# Changing an antibody Fv against a transposon-transfer assisting protein

The target, a bacterial transposon-transfer assisting protein or one domain of it (residues unprefixed): MMNFTQDERNMMMLYSPGTRSGLCEALTLMKEQLSEDESELFALADSVLRKVSAMDDAAFEKLNLYPD

The starting Fv (heavy chain H: and light chain L:, each numbered sequentially): VH: QVQLVQSGAEVKKPGSSVKVSCKASGGSFRRYFISWVRQAPGQGLEWMGGIPTLLGIANYAQKFQGRVTITADESTSTAYMELSSLRSEDTAVYYCARIYFPSDTLGFDYWGRGTLVTVSS VL: DIQMTQSPSTLSASVGDRVTITCRASEGIGNYLAWYQQKPGKAPKLLIYKASSLESGVPSRFSGSRSGTEFTLTISSLQPDDFATYYCQQISGPPSTFGGGTKVEIK

Co-folded model of the target and the binder:
């Protein structure tokens, strides 16, 4: 069972283009763009990327259709 | 103090394009999610699309897909919305608004004053 | 797309009245709902975020609540400054959508 923290859900709600692969690409780019002093935001993006990468597209689409 | 300053009013002919700017000041632009919202005279608010400024990858409402382009320029702290193939029904006030992330406030807490775009022949 | 059905479209009230405005989402959006106030010629102003959290500087007579996919904005005792149009907005994911608005007019 994949659980997301509130900050992780907020990140997905703001940065997701609506597909799993698109979100993975966006979070990868975000990690590349963050500066050294943004380590907390980097860790948040890394955590979301790890969780989203571990699910398939169908599971991701169910997550998008039935938010908490 | 956070401000979003929009470009001035425009009068356009059908079939042309308009590009509206939204310059941010008083905050960290790279942390903004900028949305564009329009309001036709006497009508409600309509979300057009938005862009997380750090990434520069925009999302659009289906109605505007293919006609709208939203971009962000971090070096000037400015977001842009370009609407092409203009029609008379595109006459509206166009607002930019922001959400700051990370933040507990998940809502558009700062808005530009709006840019009137009039499309007439 | 998630549709936001807002009611009523127009509401007549007097100073001191309790005013209730409702939005219903066509599918689950959690608490990712905001309420805005708009006066003629002005940009919208954020009142409530996350369904029930009051924005800084907004009077405590404003409150928001959620029951499932139904969301309510309440003004406990209407003041002269509160005659305006109110909008809900879901921000649970793209595309974001607004309700149709509720104009609160003086009776």

All structures and binding effects here were computed, not measured, and could be mistaken.

## 1. L:Gly30 to Pro, L:Tyr32 to Val

This mutant, changed twice in CDR-L1, was predicted to bind more avidly than the starting design. L:Pro30 reached Met13, where glycine had made no steady contact. L:Val32 gave up tyrosine's hydrogen bonds to Gln6 and Asn10, kept Met13 and added Tyr66. Meanwhile, H:Asp104 and the H:Ser103 backbone gained hydrogen bonds to Asn10, so perhaps the smaller residue let CDR-H3 settle in. The mutant became the parent sequence.

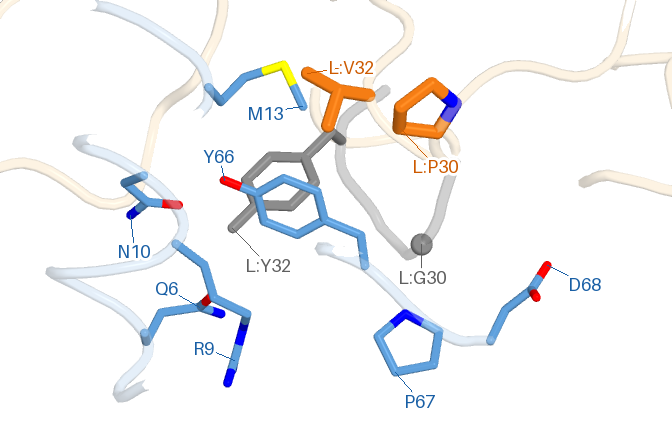
L:Gly30 to Pro and L:Tyr32 to Val near Gln6, Asn10, Met13 and Tyr66, with old side chains gray, new ones orange and target residues blue. The close-ups each come from a single predicted structure, whose polar contacts are dashed; the text follows the consensus of the predictions, so the two can differ.

## 2. H:Arg31 to Lys

With this CDR-H1 change, predicted binding persisted essentially unchanged. Lysine kept both the salt bridge to Glu38 and the packing against Leu41, so either long, positive side chain seemed to serve. We kept the parent sequence.

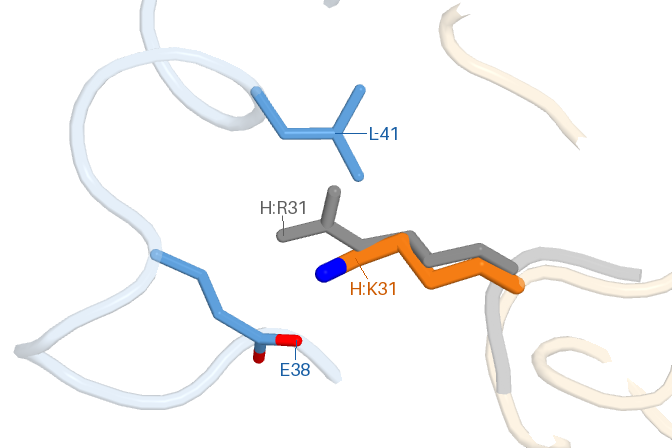
H:Arg31 to Lys, beside Glu38 and Leu41.

## 3. H:Leu54 to Phe, H:Asp104 to Gly, L:Val32 to Ala

Honestly, this mutant looked like a big step backward in the predictions. H:Phe54 added Met30 and a backbone hydrogen bond to Tyr15. But H:Gly104 lost aspartate's bonds to Gln6 and Asn10, L:Ala32 fell short of Met13 and Tyr66, and H:Arg31 lost its salt bridge. Those losses presumably outweighed the gains, and we kept none of the changes.

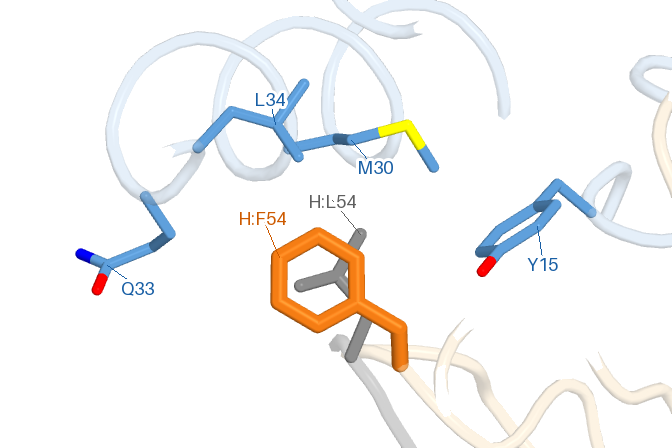
H:Leu54 to Phe, with Tyr15, Met30, Gln33 and Leu34.

## 4. H:Leu55 to Met, H:Ser103 to Thr, H:Leu106 to Ala

This variant was expected to bind far less avidly than the parent sequence. In CDR-H2, H:Leu55 had nestled among Tyr15, Ala26, Leu29 and Met30; methionine met only Gln33. In CDR-H3, H:Ala106 held Met13 but let go of Asn10, Leu14 and Tyr66, while H:Thr103 preserved the backbone bond to Asn10. Lost hydrophobic packing was the likely cost, and the parent sequence stood.

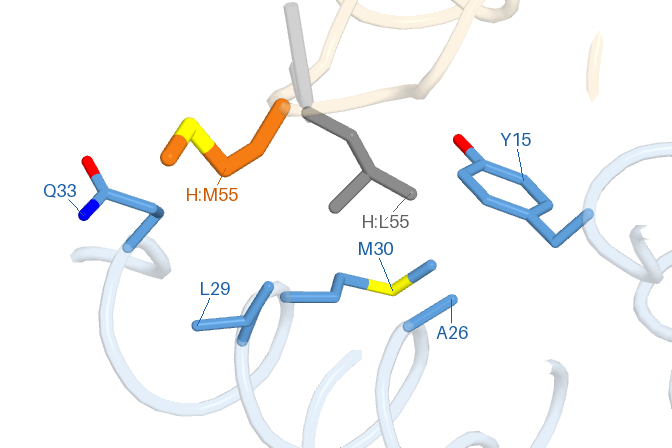
H:Leu55 to Met, with Tyr15, Ala26, Leu29, Met30 and Gln33.

## 5. H:Phe101 to Gln, L:Lys50 to Trp

Here, modelled binding deteriorated sharply. The H:Phe101 ring had lain among Asn10, Met11, Leu14, Tyr15, Leu41 and Leu44, a mostly greasy pocket between helices. Glutamine hydrogen-bonded to Tyr15 but reached only that residue and Leu14. In CDR-L2, L:Trp50 lay against Gln6 and Tyr66 without lysine's hydrogen bond to Asn10. Either loss could have mattered, and both changes were dropped.

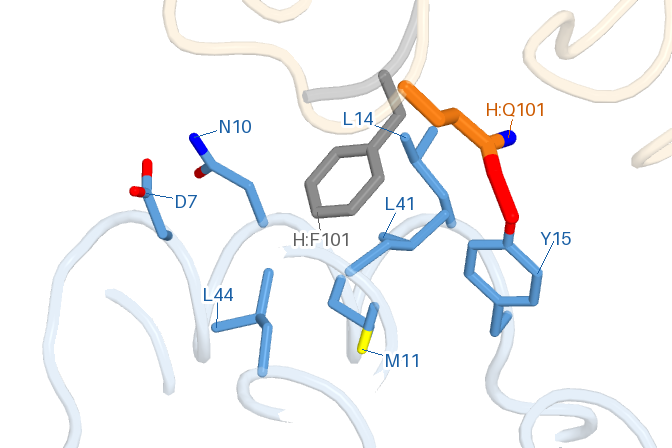
H:Phe101 to Gln, with Asn10, Met11, Leu14, Tyr15, Leu41 and Leu44.

## 6. H:Ser103 to Gly

This one looked like a wash for predicted binding. The position bonded to Asn10 through its backbone, which glycine could do just as well, so the side chain appeared dispensable. Serine stayed in the parent sequence.

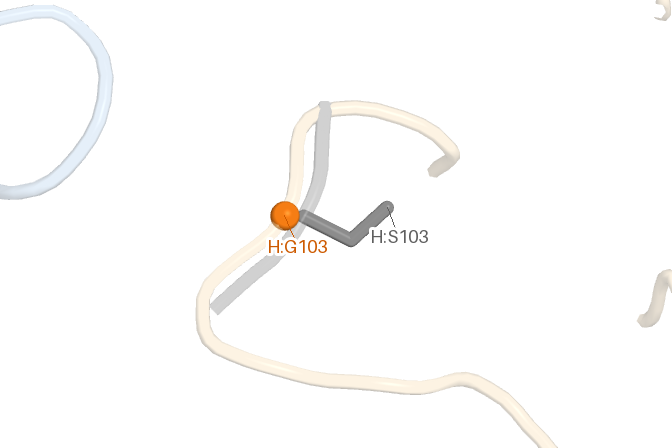
H:Ser103 to Gly, with no target residue close enough to draw.

## 7. L:Asn31 to Asp

The aspartate variant was predicted to bind less avidly than the parent sequence. Asparagine had only brushed Tyr66 and Asp68, and aspartate made no steady contact. Elsewhere, H:Asp104 lost Asn10 and L:Lys50 lost Tyr66. One plausible reason was repulsion between the new negative charge and Asp68. We kept asparagine.

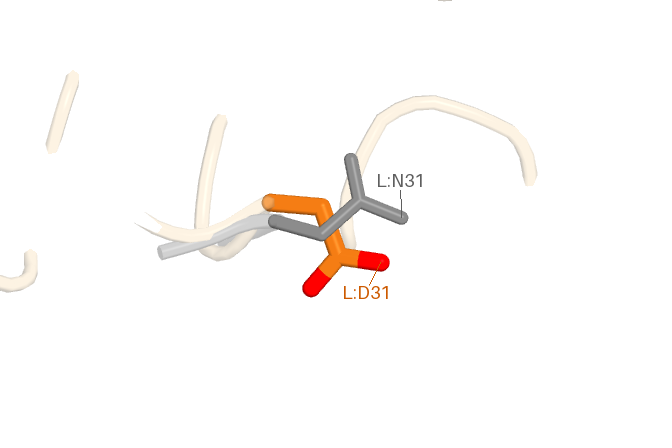
L:Asn31 to Asp, with the old binder laid onto the new pose and no target residue close enough to draw.

## 8. H:Leu106 to Asn, L:Lys50 to His

For this pair, computed binding deteriorated badly. H:Asn106 made hydrogen bonds to Asn10 and Tyr66 but abandoned Leu14. L:His50 lost lysine's bond to Asn10 and merely grazed Tyr66, and H:Asp104 lost Asn10 too. The new polar contacts apparently could not make up for all that, so the parent sequence remained.

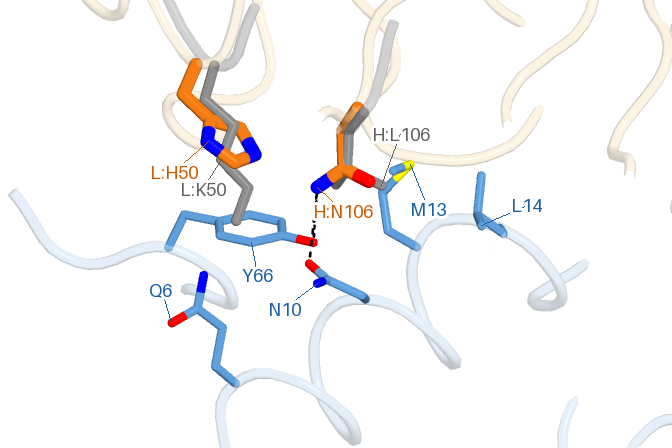
H:Leu106 to Asn and L:Lys50 to His, with Asn10, Met13, Leu14 and Tyr66.

## 9. H:Phe33 to Ser

Honestly, the serine mutant looked like a step backward in the model. This CDR-H1 phenylalanine had made only glancing contact with Leu14, and serine made no steady contact at all. So small a difference hardly explained the result, though the ring may have supported neighboring loops. We kept it.

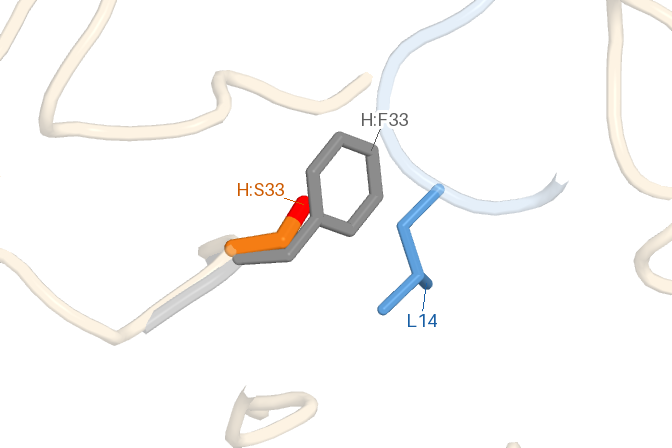
H:Phe33 to Ser, near Leu14.

## 10. H:Phe101 to Leu, H:Asp104 to Ser, H:Leu106 to Phe

This CDR-H3 variant was expected to bind far less avidly than the parent sequence. It could not be placed reliably on the target, so we had no new contacts to read. The changes had replaced the pocket-filling ring, the aspartate bonding to Gln6 and Asn10, and the leucine against Met13 and Leu14 all at once. None could be singled out, and none was kept.

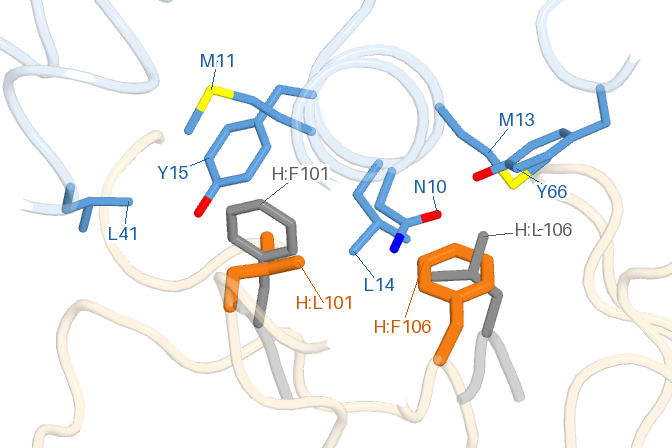
H:Phe101 to Leu and H:Leu106 to Phe, with Asn10, Met11, Met13, Leu14, Tyr15, Leu41 and Tyr66.

## 11. H:Pro52 to Ile

With this CDR-H2 change, predicted binding improved. Proline and isoleucine both rested against Tyr15, so no new partner accounted for the gain. Perhaps the branched hydrophobic side chain covered that ring better, or the loop relaxed without proline. This mutant became the parent sequence.

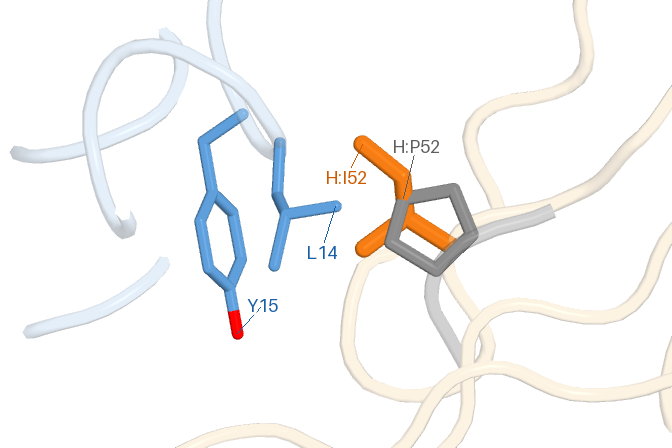
H:Pro52 to Ile, beside Leu14 and Tyr15.

## 12. H:Phe33 to Trp, H:Ile57 to Asp, L:Pro94 to Trp

In the predictions, this mutant looked like a long step backward. In the new parent sequence, H:Phe33 pressed against Leu14 and Tyr15; tryptophan only skimmed Leu14. H:Asp57 lost isoleucine's faint contact with Leu29, and L:Trp94, in CDR-L3, traded light contact with Ser16 and Pro17 for a brush with Leu14. The bigger rings seemed to find no snug fit, and we dropped all three changes.

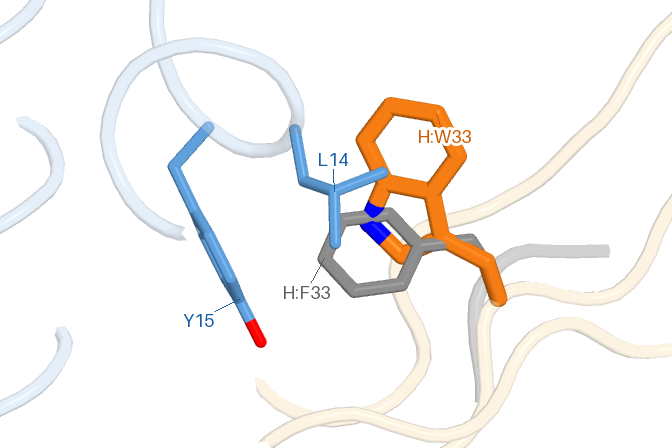
H:Phe33 to Trp, near Leu14 and Tyr15.

## 13. H:Leu55 to Lys, L:Pro30 to Phe

This variant was predicted to bind far less avidly than the parent sequence, and it yielded no trustworthy pose. Putting a charge into leucine's hydrophobic site by Ala26, Leu29 and Met30 would plausibly be costly. But replacing L:Pro30, which had touched Met13, could also have contributed. We kept neither change.

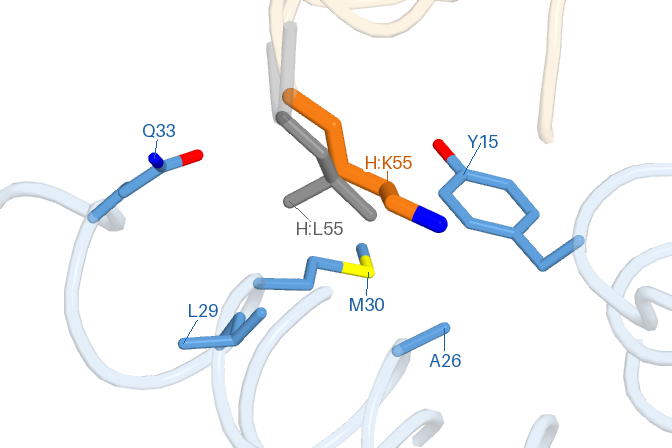
H:Leu55 to Lys, with Tyr15, Ala26, Leu29, Met30 and Gln33.

## 14. H:Leu106 to Val

For the valine mutant, modelled binding stayed about the same. The shorter side chain lost Met13 but still met Asn10 and Leu14. Alanine and asparagine had both lost Leu14, albeit alongside other changes, which suggested that this was the more valuable contact. The parent sequence kept leucine.

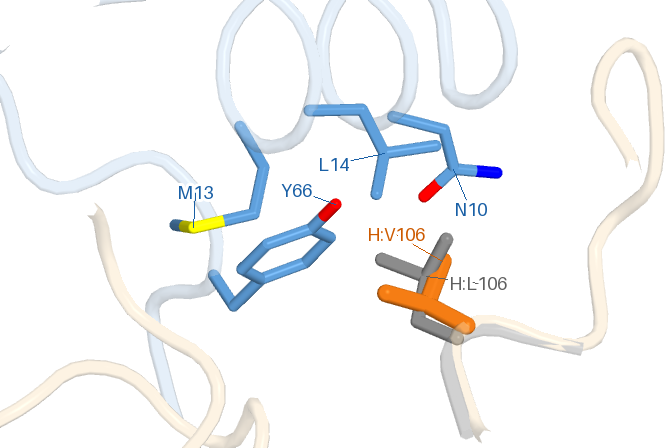
H:Leu106 to Val, with Asn10, Met13, Leu14 and Tyr66.

## 15. H:Phe33 to Asp, H:Leu106 to Ile

This pair looked like a step backward for predicted binding. H:Asp33 scarcely reached Leu14 and Tyr15, and H:Leu55 also lost Tyr15. H:Ile106 made the same contacts as the tolerated valine, so suspicion fell mainly on swapping a ring for a charge beside hydrophobic residues. The parent sequence stood.

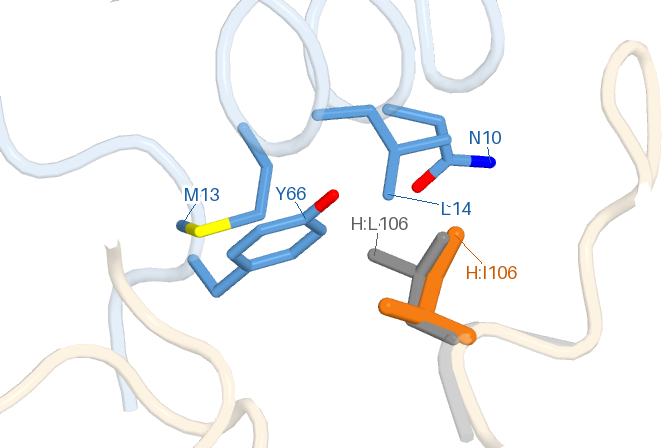
H:Leu106 to Ile, with Asn10, Met13, Leu14 and Tyr66.

## 16. H:Arg31 to Lys, L:Asn31 to Lys, L:Pro95 to Ser

This variant was expected to bind more avidly than the parent sequence. H:Lys31 kept Glu38 and Leu41, and position L:95 made no steady contact either way. L:Lys31 now lay against Met13, as did L:Ile91, while L:Pro30 lost it. The framework residue L:Arg66 gained a hydrogen bond to the target's Tyr66 backbone.

The heavy-chain change had been neutral alone, so the light chain was the likelier source of the gain. A positive charge toward Asp68 would also fit the earlier aspartate result, though L:Lys31 was never tested alone. All three changes entered the parent sequence.

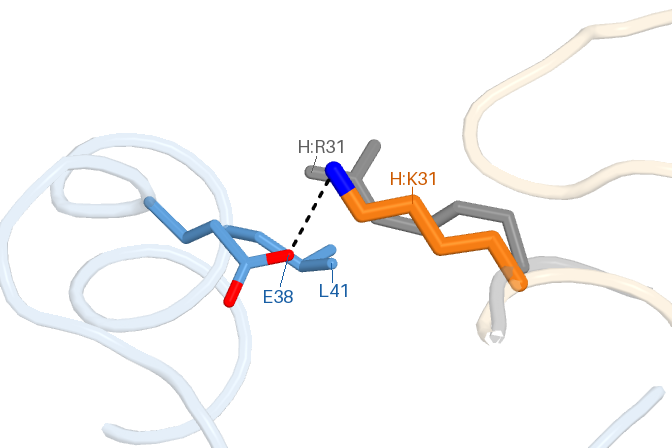
H:Arg31 to Lys, with Glu38 and Leu41.

## 17. H:Phe101 to Val, L:Gly93 to Asp

Here, computed binding deteriorated steeply. H:Val101 reached Leu14 and Tyr15 but left Asn10, Met11, Leu41 and Leu44, suggesting that a small hydrophobic residue could not fill the pocket. L:Asp93 bonded to Ser16 but lost glycine's backbone-to-backbone hydrogen bond with Met13. H:Phe33 also came away from Leu14 and Tyr15. Neither change was kept.

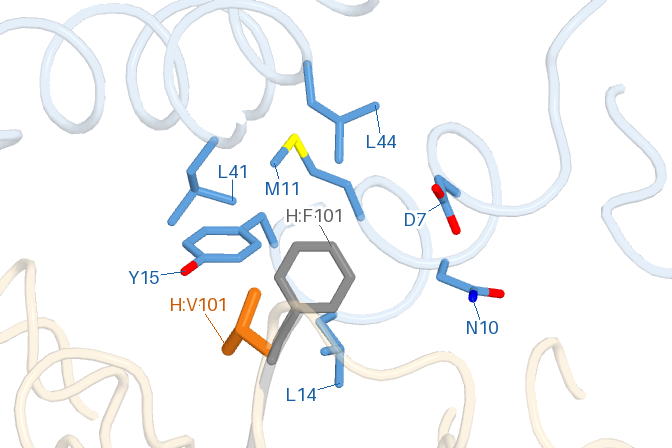
H:Phe101 to Val, with Asn10, Met11, Leu14, Tyr15, Leu41 and Leu44.

## 18. H:Lys31 to Trp, L:Lys50 to Phe

Honestly, this mutant looked like a major step backward in the model. H:Trp31 met Met30, Leu34 and Leu41 but gave up the Glu38 salt bridge, and it may have crowded H:Phe101, which lost Leu41 and Leu44. L:Phe50 touched Asn10, Met13 and Pro67, but the hydrogen bonds to Asn10 from both this position and H:Asp104 vanished. We kept both lysines.

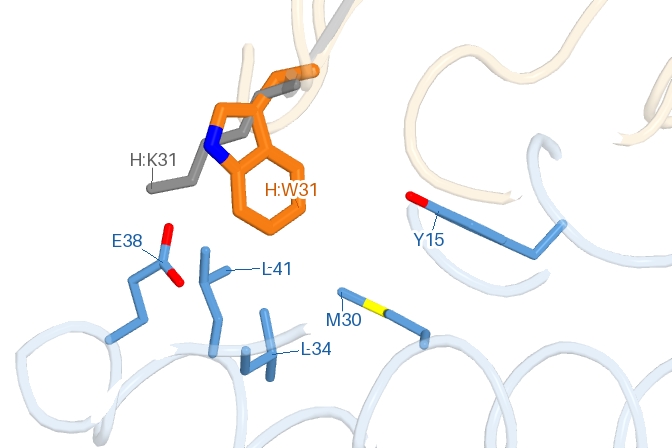
H:Lys31 to Trp, with Met30, Leu34, Glu38 and Leu41.

## What the predictions favored

The best design was mutant 16, predicted to bind far better than the start, with a confidently modelled interface. It carried H:Arg31 to Lys, H:Pro52 to Ile, L:Gly30 to Pro, L:Asn31 to Lys, L:Tyr32 to Val and L:Pro95 to Ser.

Its sequence: VH: QVQLVQSGAEVKKPGSSVKVSCKASGGSFRKYFISWVRQAPGQGLEWMGGIITLLGIANYAQKFQGRVTITADESTSTAYMELSSLRSEDTAVYYCARIYFPSDTLGFDYWGRGTLVTVSS VL: DIQMTQSPSTLSASVGDRVTITCRASEGIPKVLAWYQQKPGKAPKLLIYKASSLESGVPSRFSGSRSGTEFTLTISSLQPDDFATYYCQQISGPSSTFGGGTKVEIK

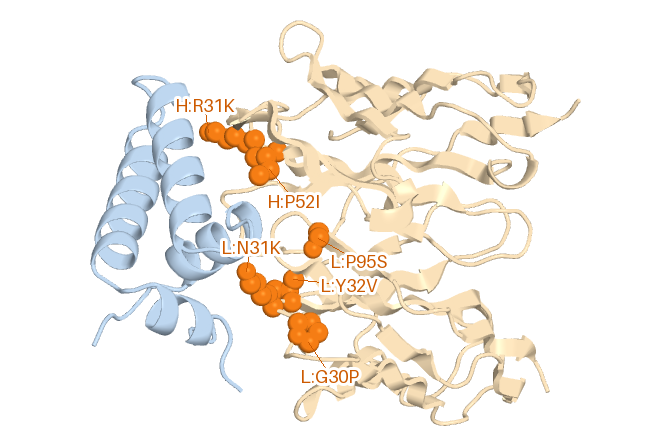
The whole final complex, with the target pale blue, the binder pale orange and side chains that differ from the start as orange spheres.

So what did this target want? The predictions favored a well-fitted hydrophobic center: phenylalanine at H:101 among Met11, Leu14, Leu41 and Leu44, leucine at H:55 by Ala26, Leu29 and Met30, and H:Phe33 and H:Ile52 against Tyr15. Leucine or valine served at H:106 beside Leu14, and a compact valine suited L:32 by Met13 and Tyr66.

Around that center, they favored positive side chains at H:30 and H:31 for Glu38, H:Asp104 and L:Lys50 bonding to Asn10, and glycine at L:93 for its backbone bond to Met13. Lysine probably suited L:31.

They argued against shrinking the central hydrophobic residues or making them polar, against a negative charge at L:31, and against aromatic rings replacing the lysines at H:31 and L:50. Many of those changes came in combination, so the advice was firmer for the pattern than for any single position.